Interviewer: What surface does the binder cover on this target, an SRPBCC domain-containing protein from Hyphomonadaceae?

Designer: It covers a patch of loops and helices where aromatic side chains and several glycines lie among charged residues. The binder is a 67-residue, three-helix miniprotein that makes most of its contacts through its first helix. Every structure here is a model, and every verdict on binding comes from calculation rather than measurement.

Interviewer: The target sequence is: MLDPIIKTVTLDTTPARAFELFTQRISDWWPLTTHSVISGRGDTSVNVQFEPFEGGRLYETSDTGETEDWGSVSVWKPGEQVSFTWHPGNDPDKATQIDVTFQRADAGGTQVTLTHSNWEQLGDLAEREHAGYSPGWDQVFHAGFETFAKRELATA

The starting binder is: MRRRRRRRLTEDELEFILVLFLAYFRRVGLSEEEAEEIEAAAKAMDPDDALEYLQAVGREIRRRRRR

The predicted pose of the binder on its target:
């Protein structure tokens, strides 16, 4: 059984603002030119977005209007938690789970924790994908999201 | 700050990218052997070259499926 991948950052802001930066602003920090299914088709990805409700989509859109689903929202609690299934490129029946929590930190600010779990859903591919995502989230979550968020908060 | 300096992709970035691209390639019908060959070729390249290679594979697959 593969352990969850867990990444954590503390931002000097409120949980509500951190949630907004992660969800509503995802298209501003996700590296769509490289980290997208549409890019893997040799096409141009221009947007990614959450539909802001349980049962909504997390999906990217190409410059010609084609879409690719990455997952489906299972929890939408502004300022507390967003959770979604994760299956970019894959059949939705083979989804892993991502949970992102936003909690006020004891020392001040907001701790944002991303947990990627349910690796058993991938069967024979679980080890391969876990090995790729484990280091890969450092770029997306820290070099992408954390860097963007700190820049936004510094200019506010 | 829309203009960014060209930054070299890291091997860790390529690992995430490979997971996404290979998942798509398998879904659209590449065999496990073909996927393994593509992954091995990409990992033998500098990450920037690997990205270009993988995107070229994706364009070829898409071209064939549009028929």
């Amino acid at each position: 059984m593969l352990d969850p991948i867990i990444k954590t950052v503390t931002l000097d802001t409120t949980p509500a603002r951190a949630f907004e930066l992660f969800t509503q602003r995802i298209s501003d920090w996700w590296p769509l030119t490289t980290h997208s299914v549409i890019s893997g088709r040799g096409d141009t990805s221009v947007n990614v977005q959450f539909e802001p409700f349980e049962g909504g989509r997390l999906y990217e859109t190409s410059d010609t209007g084609e879409t690719e689903d990455w997952g489906s929202v299972s929890v939408w609690k502004p300022g507390e938690q967003v959770s979604f299934t994760w299956h970019p490129g894959n059949d939705p029946d083979k989804a892993t789970q991502i949970d992102v929590t936003f909690q006020r930190a004891d020392a001040g600010g907001t701790q944002v924790t991303l947990t990627h779990s349910n690796w058993e859903q991938l069967g024979d591919l679980a080890e391969r994908e876990h090995a790729g995502y484990s280091p890969g989230w450092d770029q997306v979550f820290h070099a992408g999201f954390e860097t963007f968020a700190k820049r936004e908060l510094a200019t506010a | 700050m829309r203009r960014r300096r060209r930054r070299r992709l890291t091997e860790d970035e390529l690992e995430f990218i490979l997971v996404l691209f290979l998942a798509y390639f398998r879904r659209v019908g590449l065999s496990e052997e073909e996927a393994e060959e593509i992954e091995a070729a990409a990992k033998a390249m500098d990450p920037d070259d690997a990205l270009e290679y993988l995107q070229a594979v994706g364009r070829e697959i898409r071209r064939r499926r549009r028929r």

Each round is built on and compared with the incumbent, the best design so far. The first brings R7K, F21Y and A23K. What do the old residues touch?

Designer: The binder's Arg7 grazes target Gln139, Phe21 lies against target Ser39 and Gly40, and Ala23 meets target Gly89. Predicted binding is essentially unchanged, so the start remains the incumbent. Tyr21 adds a hydrogen bond to the backbone of target Thr34, and Lys23 forms a salt bridge with target Glu129. Binder Leu20, Arg26 and Arg27 each lose a contact, which may offset those gains.

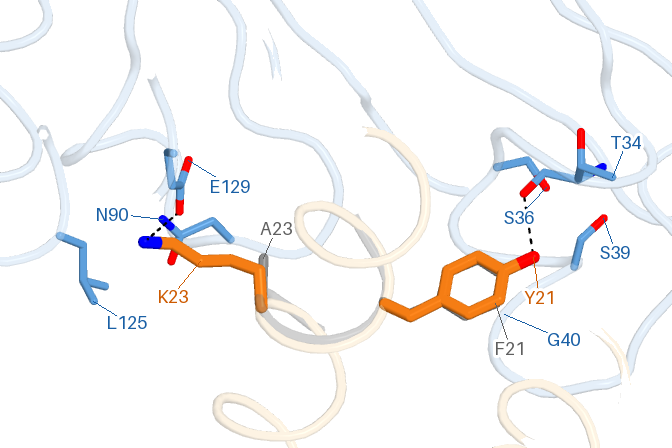
F21Y and A23K near target Thr34, Ser39, Gly40, Asn90 and Glu129, with old side chains gray, new ones orange and target residues blue. These views use one predicted model apiece and draw its polar contacts as dashes; the discussion ignores those that don't recur across predictions.

Interviewer: What about F16L, R26F and Q55H?

Designer: The binder's Phe16 sits in a largely aromatic pocket formed by target Trp30, His35, Trp86, Tyr133, Gly136, Trp137 and Val140. Arg26 touches target Leu125, and Gln55 hydrogen-bonds to target Ser39. Computed binding goes down sharply, and the model cannot place the binder reliably. Leucine may underfill the pocket, but any of the three mutations could be responsible.

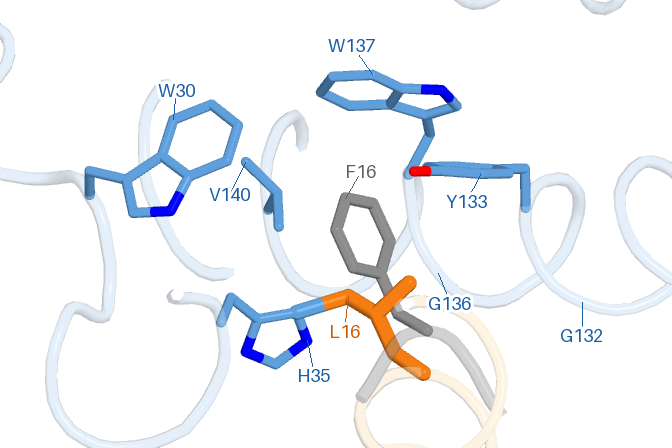
F16L among target Trp30, His35, Tyr133, Trp137 and Val140.

Interviewer: And F25Y, R27K and R59Y?

Designer: In the binder, Phe25 skims target Gly40. Arg27 forms a salt bridge with target Glu68 and a hydrogen bond to the Gly89 backbone, while Arg59 bonds backbone to backbone with target Arg41. The set is predicted to diminish binding greatly. Tyr25 reaches target Arg41, but Lys27 touches only target Asn90, and Tyr59 has no lasting contact. Lysine is shorter than arginine and offers fewer hydrogen bonds, so it plausibly cannot hold both partners, though that effect is not isolated.

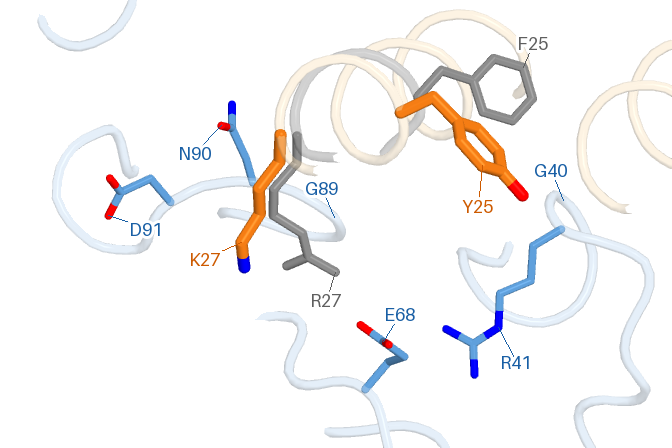
R27K and F25Y beside target Gly40, Arg41, Glu68, Gly89 and Asn90.

Interviewer: What does I17T do by itself?

Designer: Binder Ile17 rests against target Thr34 and His35. The mutation is expected to reduce affinity by a wide margin. Thr17 hydrogen-bonds to the Thr34 backbone but loses the snug fit against both residues. I infer that nonpolar cover matters more here than a hydrogen bond, which must repay the cost of shedding water.

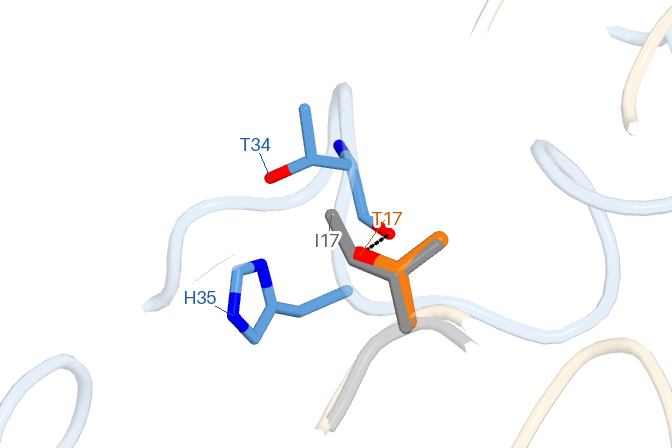
I17T next to target Thr34 and His35.

Interviewer: Take L54K, in the third helix.

Designer: The binder's Leu54 only brushes target Gly40. Predicted binding is heavily reduced. Lys54 brushes the same glycine, while binder Phe21 loses target Ser39 and other contacts shift. That explains little, though the leucine may help hold the binder's helices together, a job that suits a charged residue poorly.

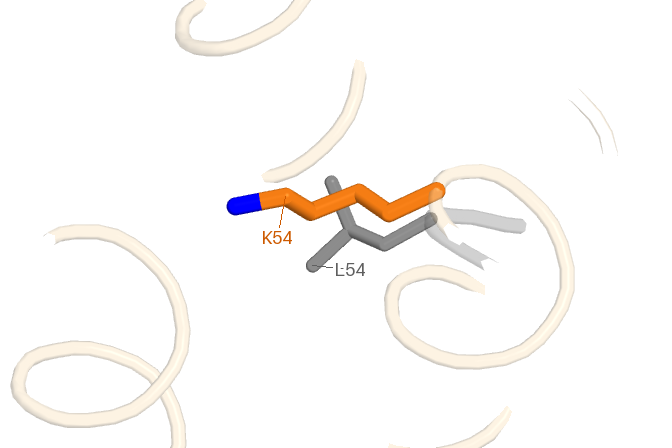
L54K, with no target residue near enough to be drawn.

Interviewer: How do E15A, V19F and Y24F fare?

Designer: All are in the binder's first helix. Glu15 touches target Gly132, Val19 meets target Glu129, Gly132 and Tyr133, and Tyr24 lies against target Val37 and Arg41. Computed binding goes down steeply, with no trustworthy placement of the binder. A ring at position 19 may crowd the target helix, but the other two mutations cannot be cleared.

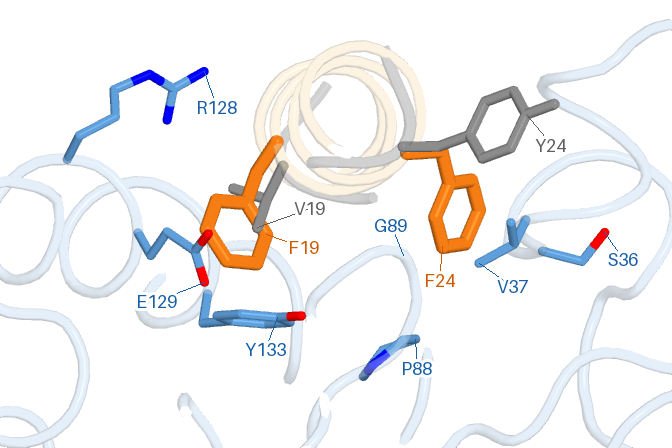
V19F and Y24F laid onto the earlier design's pose, near target Val37, Pro88, Glu129 and Tyr133.

Interviewer: Now consider L9V, F16M and I17V.

Designer: Binder Leu9 is at the fringe of target Thr34, Phe16 occupies the aromatic pocket, and Ile17 covers target Thr34 and His35. Predicted binding holds about level, and the incumbent stays. Val9 remains peripheral, and Met16 keeps the pocket contacts except Trp86, probably because it is flexible and nonpolar. Val17 retains both partners. Since valine and threonine are similar in size, this suggests that polarity was the trouble with Thr17.

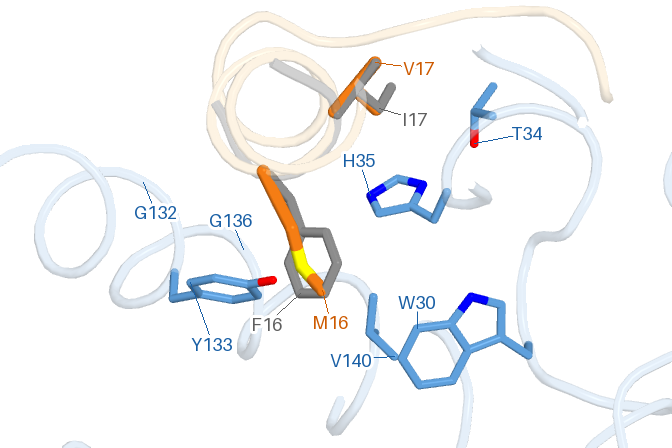
F16M and I17V with target Trp30, Thr34, His35, Tyr133 and Val140.

Interviewer: What happens with V19I alone?

Designer: The binder's Val19 faces the target helix at Glu129, Gly132 and Tyr133. This mutation is predicted to boost binding, and the variant becomes the incumbent. Ile19 has the same neighbors, so its extra carbon probably fills the space beside the glycine more closely. Binder Glu15 also trades its Gly132 contact for a salt bridge with target Arg128, which may contribute.

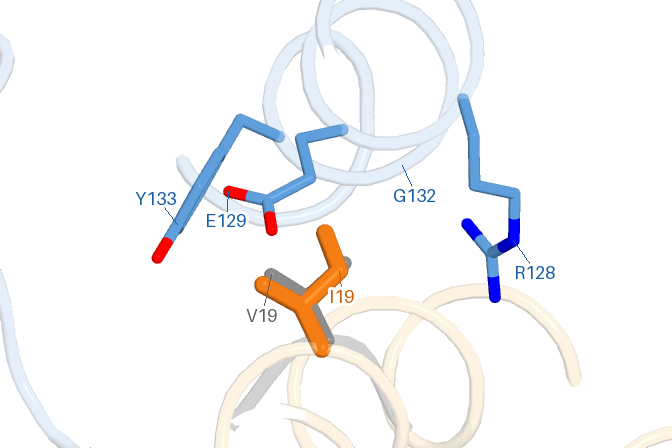
V19I against target Arg128, Glu129, Gly132 and Tyr133.

Interviewer: With Ile19 in place, what about G58D?

Designer: Binder Gly58 lies just within reach of target Gly40 and Arg41. A large loss of affinity is expected. Asp58 contacts Arg41 without forming a salt bridge. Farther off, binder Phe16 loses target Trp30 and Trp137, and Ile17 loses target His35. The added side chain seems to shift the binder and loosen its hold on the pocket.

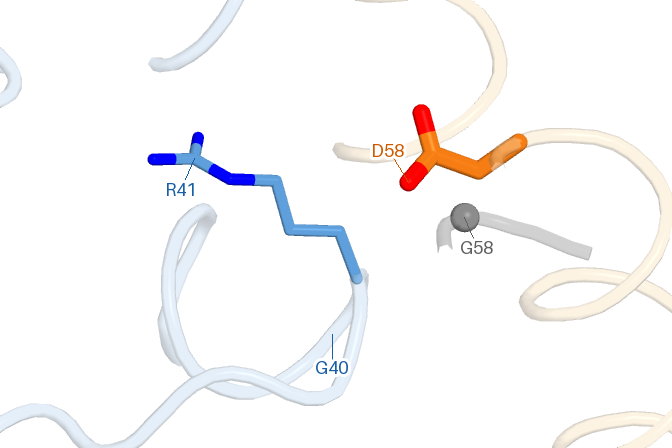
G58D beside target Gly40 and Arg41.

Interviewer: What comes of R4P, T10V and E13D?

Designer: The binder's Arg4 has no stable partner, Thr10 grazes target Gln139, and Glu13 touches target His35 and Gln139. Computed binding goes up, so all three join Ile19 in a new incumbent. Pro4 stays off the target, Val10 settles against Gln139, and the shorter Asp13 keeps both partners. A closer fit around Gln139 could be the reason, but no single mutation can take the credit.

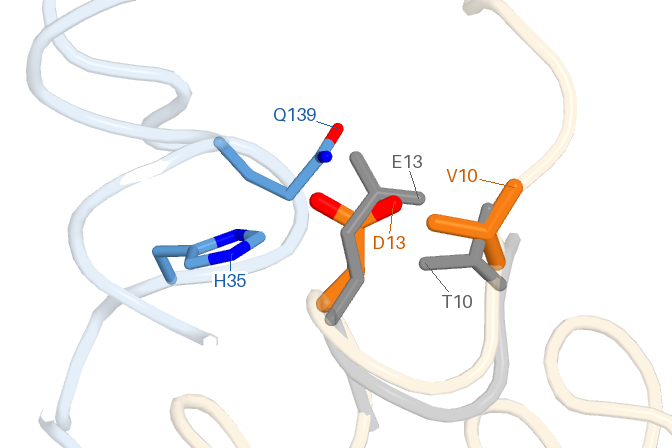
E13D and T10V near target His35 and Gln139.

Interviewer: How does E15S compare with that design?

Designer: In the incumbent, binder Glu15 is back against target Gly132. Predicted binding is virtually unchanged, and the mutation is not kept. Ser15 preserves the contact and adds a hydrogen bond to the glycine's backbone, perhaps only replacing one that water would supply.

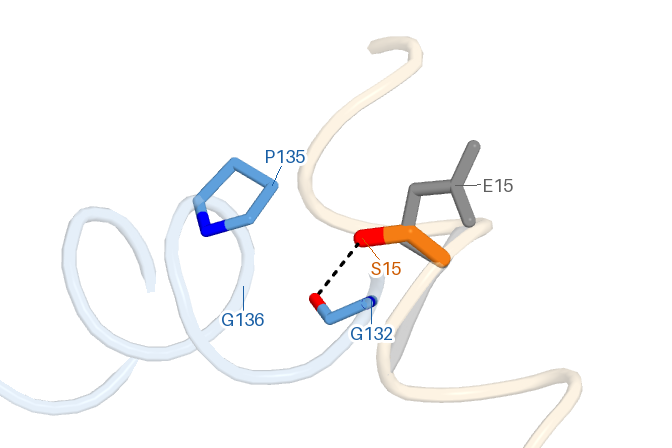
E15S near target Gly132, Pro135 and Gly136.

Interviewer: And E39Y, in the second helix?

Designer: Binder Glu39 forms a salt bridge with target Arg128. Computed binding hardly moves, so the glutamate stays. Tyr39 lies against the same arginine, and binder Arg26 regains a contact with target Leu125. An aromatic ring can pair well with arginine, so this looks like an even trade.

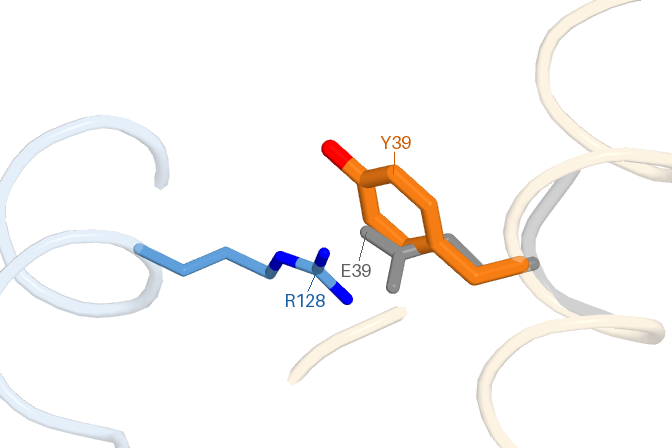
E39Y alongside target Arg128.

Interviewer: What about R7N?

Designer: Arg7, in the binder's opening loop, makes only glancing contact with target Gln139. The mutation is expected to leave affinity much as it is, and the incumbent stands. Asn7 has no persistent contact, like Lys7 earlier, so this position probably contributes little.

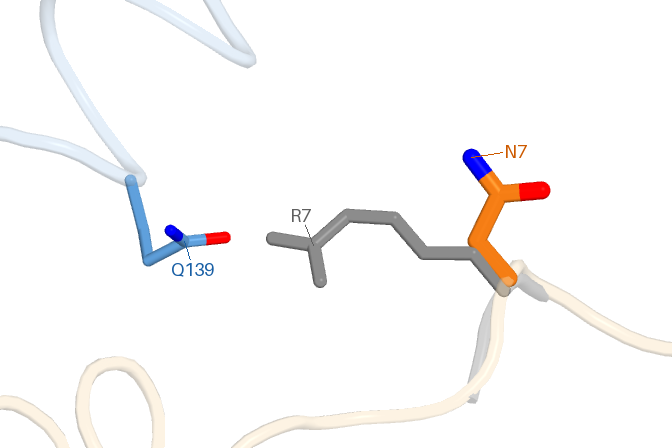
R7N near target Gln139.

Interviewer: Take D13E, L20F and A35E together.

Designer: The binder's Asp13 touches target His35 and Gln139, Leu20 sits against target His35, Ser36 and Pro88, and Ala35 is clear of the target. Predicted binding is severely reduced. Phe20 reaches further, adding target Trp30, Val37, Trp70 and Trp86. However, Glu13 loses His35, binder Gln55 loses its bond to target Ser39, and Glu35 finds no partner. The ring may wedge the surfaces apart, though it is not tested alone. A residue can gain neighbors while the design as a whole suffers.

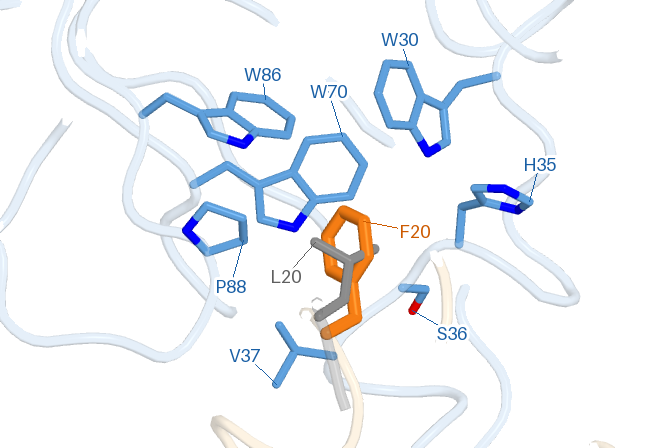
L20F among target Trp30, His35, Ser36, Val37, Trp70, Trp86 and Pro88.

Interviewer: What does F16W do?

Designer: Binder Phe16 fills the pocket lined by target Trp30, Trp86, Tyr133 and Trp137. Tryptophan there is predicted to diminish binding. It touches the same residues, but binder Ala23 loses target Gly89, and the bond from Gln55 to target Ser39 disappears. Given that methionine was tolerated, the pocket probably accepts some variety but has little room for a double ring.

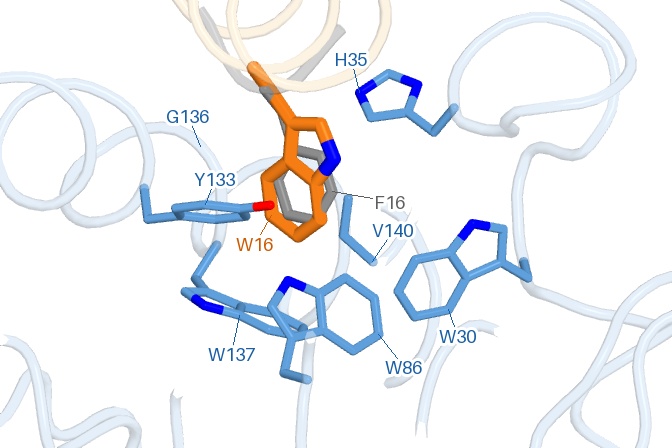
F16W surrounded by target Trp30, His35, Trp86, Tyr133, Trp137 and Val140.

Interviewer: How about D12G, I17V and L20V?

Designer: The binder's Asp12 touches target Pro135 and Gln139, close to the similarly charged Asp138. Ile17 covers target Thr34 and His35, and Leu20 meets target His35, Ser36 and Pro88. Computed binding is about the same, and none is carried forward. Gly12 gives up most of its contact but removes a possible repulsion. Val17 again keeps its partners, and Val20 touches target Val37 and Pro88. Smaller nonpolar residues appear acceptable at 17 and 20, although effects could be cancelling.

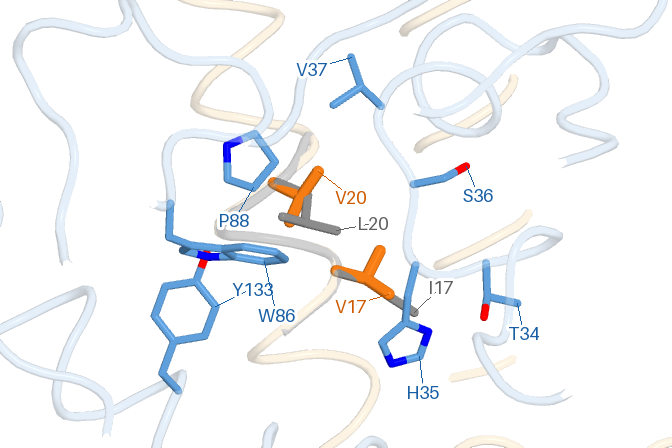
L20V and I17V near target Thr34, His35, Ser36, Val37 and Pro88.

Interviewer: And V10S?

Designer: Binder Val10 leans on target Gln139. Predicted binding shows no real change, so the incumbent is retained. Ser10 only skims the glutamine, and binder Asp12 is no longer close to target Asp138. This casts doubt on Val10 as the main source of the earlier gain.

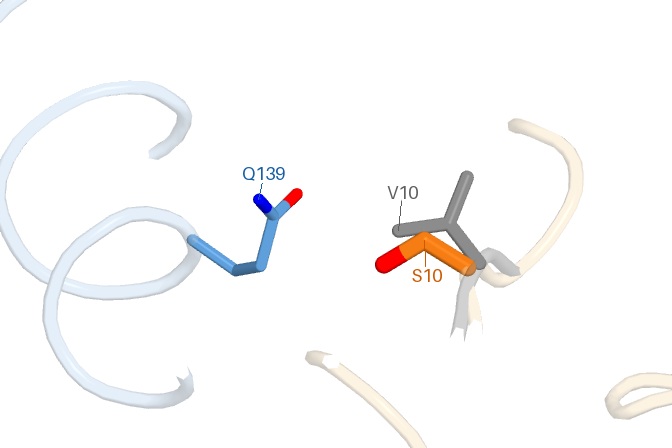
V10S beside target Gln139.

Interviewer: Which design comes out best overall?

Designer: The one carrying R4P, T10V, E13D and V19I. Its predicted binding is improved over the start, and its interface is modelled with confidence.

Its sequence is: MRRPRRRRLVEDDLEFILILFLAYFRRVGLSEEEAEEIEAAAKAMDPDDALEYLQAVGREIRRRRRR

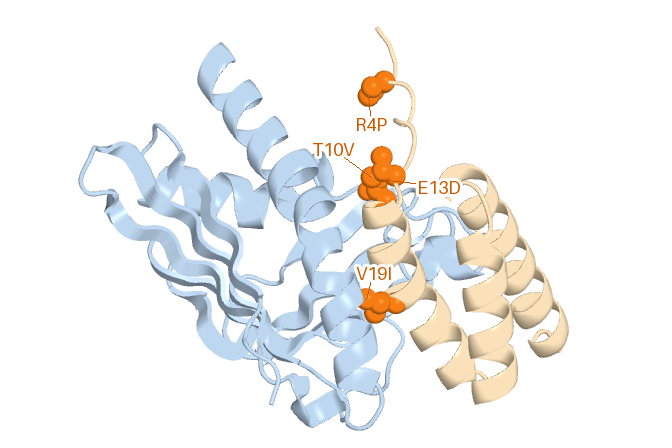
The whole final complex, with the target pale blue, the binder pale orange and side chains that differ from the start as orange spheres.

Interviewer: So what does this target want from a binder?

Designer: The predictions favor a first helix with well-fitted nonpolar side chains. They favor phenylalanine at binder position 16 in the aromatic pocket, with methionine apparently tolerated, and isoleucine at 19 against target Gly132 and Tyr133. Position 17 suits isoleucine or valine over target Thr34 and His35, and position 20 suits leucine or valine near target Pro88.

Around that core, the best model keeps Asp13 by target His35, Arg27 paired with target Glu68, and Gln55 bonded to target Ser39, though none is tested alone. Binder positions 7, 10, 15 and 39 look permissive, and extra polar bonds at the rim bring no clear computed gain.

The predictions disfavor tryptophan at 16, threonine at 17, lysine in place of Leu54 and aspartate in place of Gly58. Leucine at 16 and phenylalanine at 19 or 20 also warrant caution, although each appears only alongside other mutations.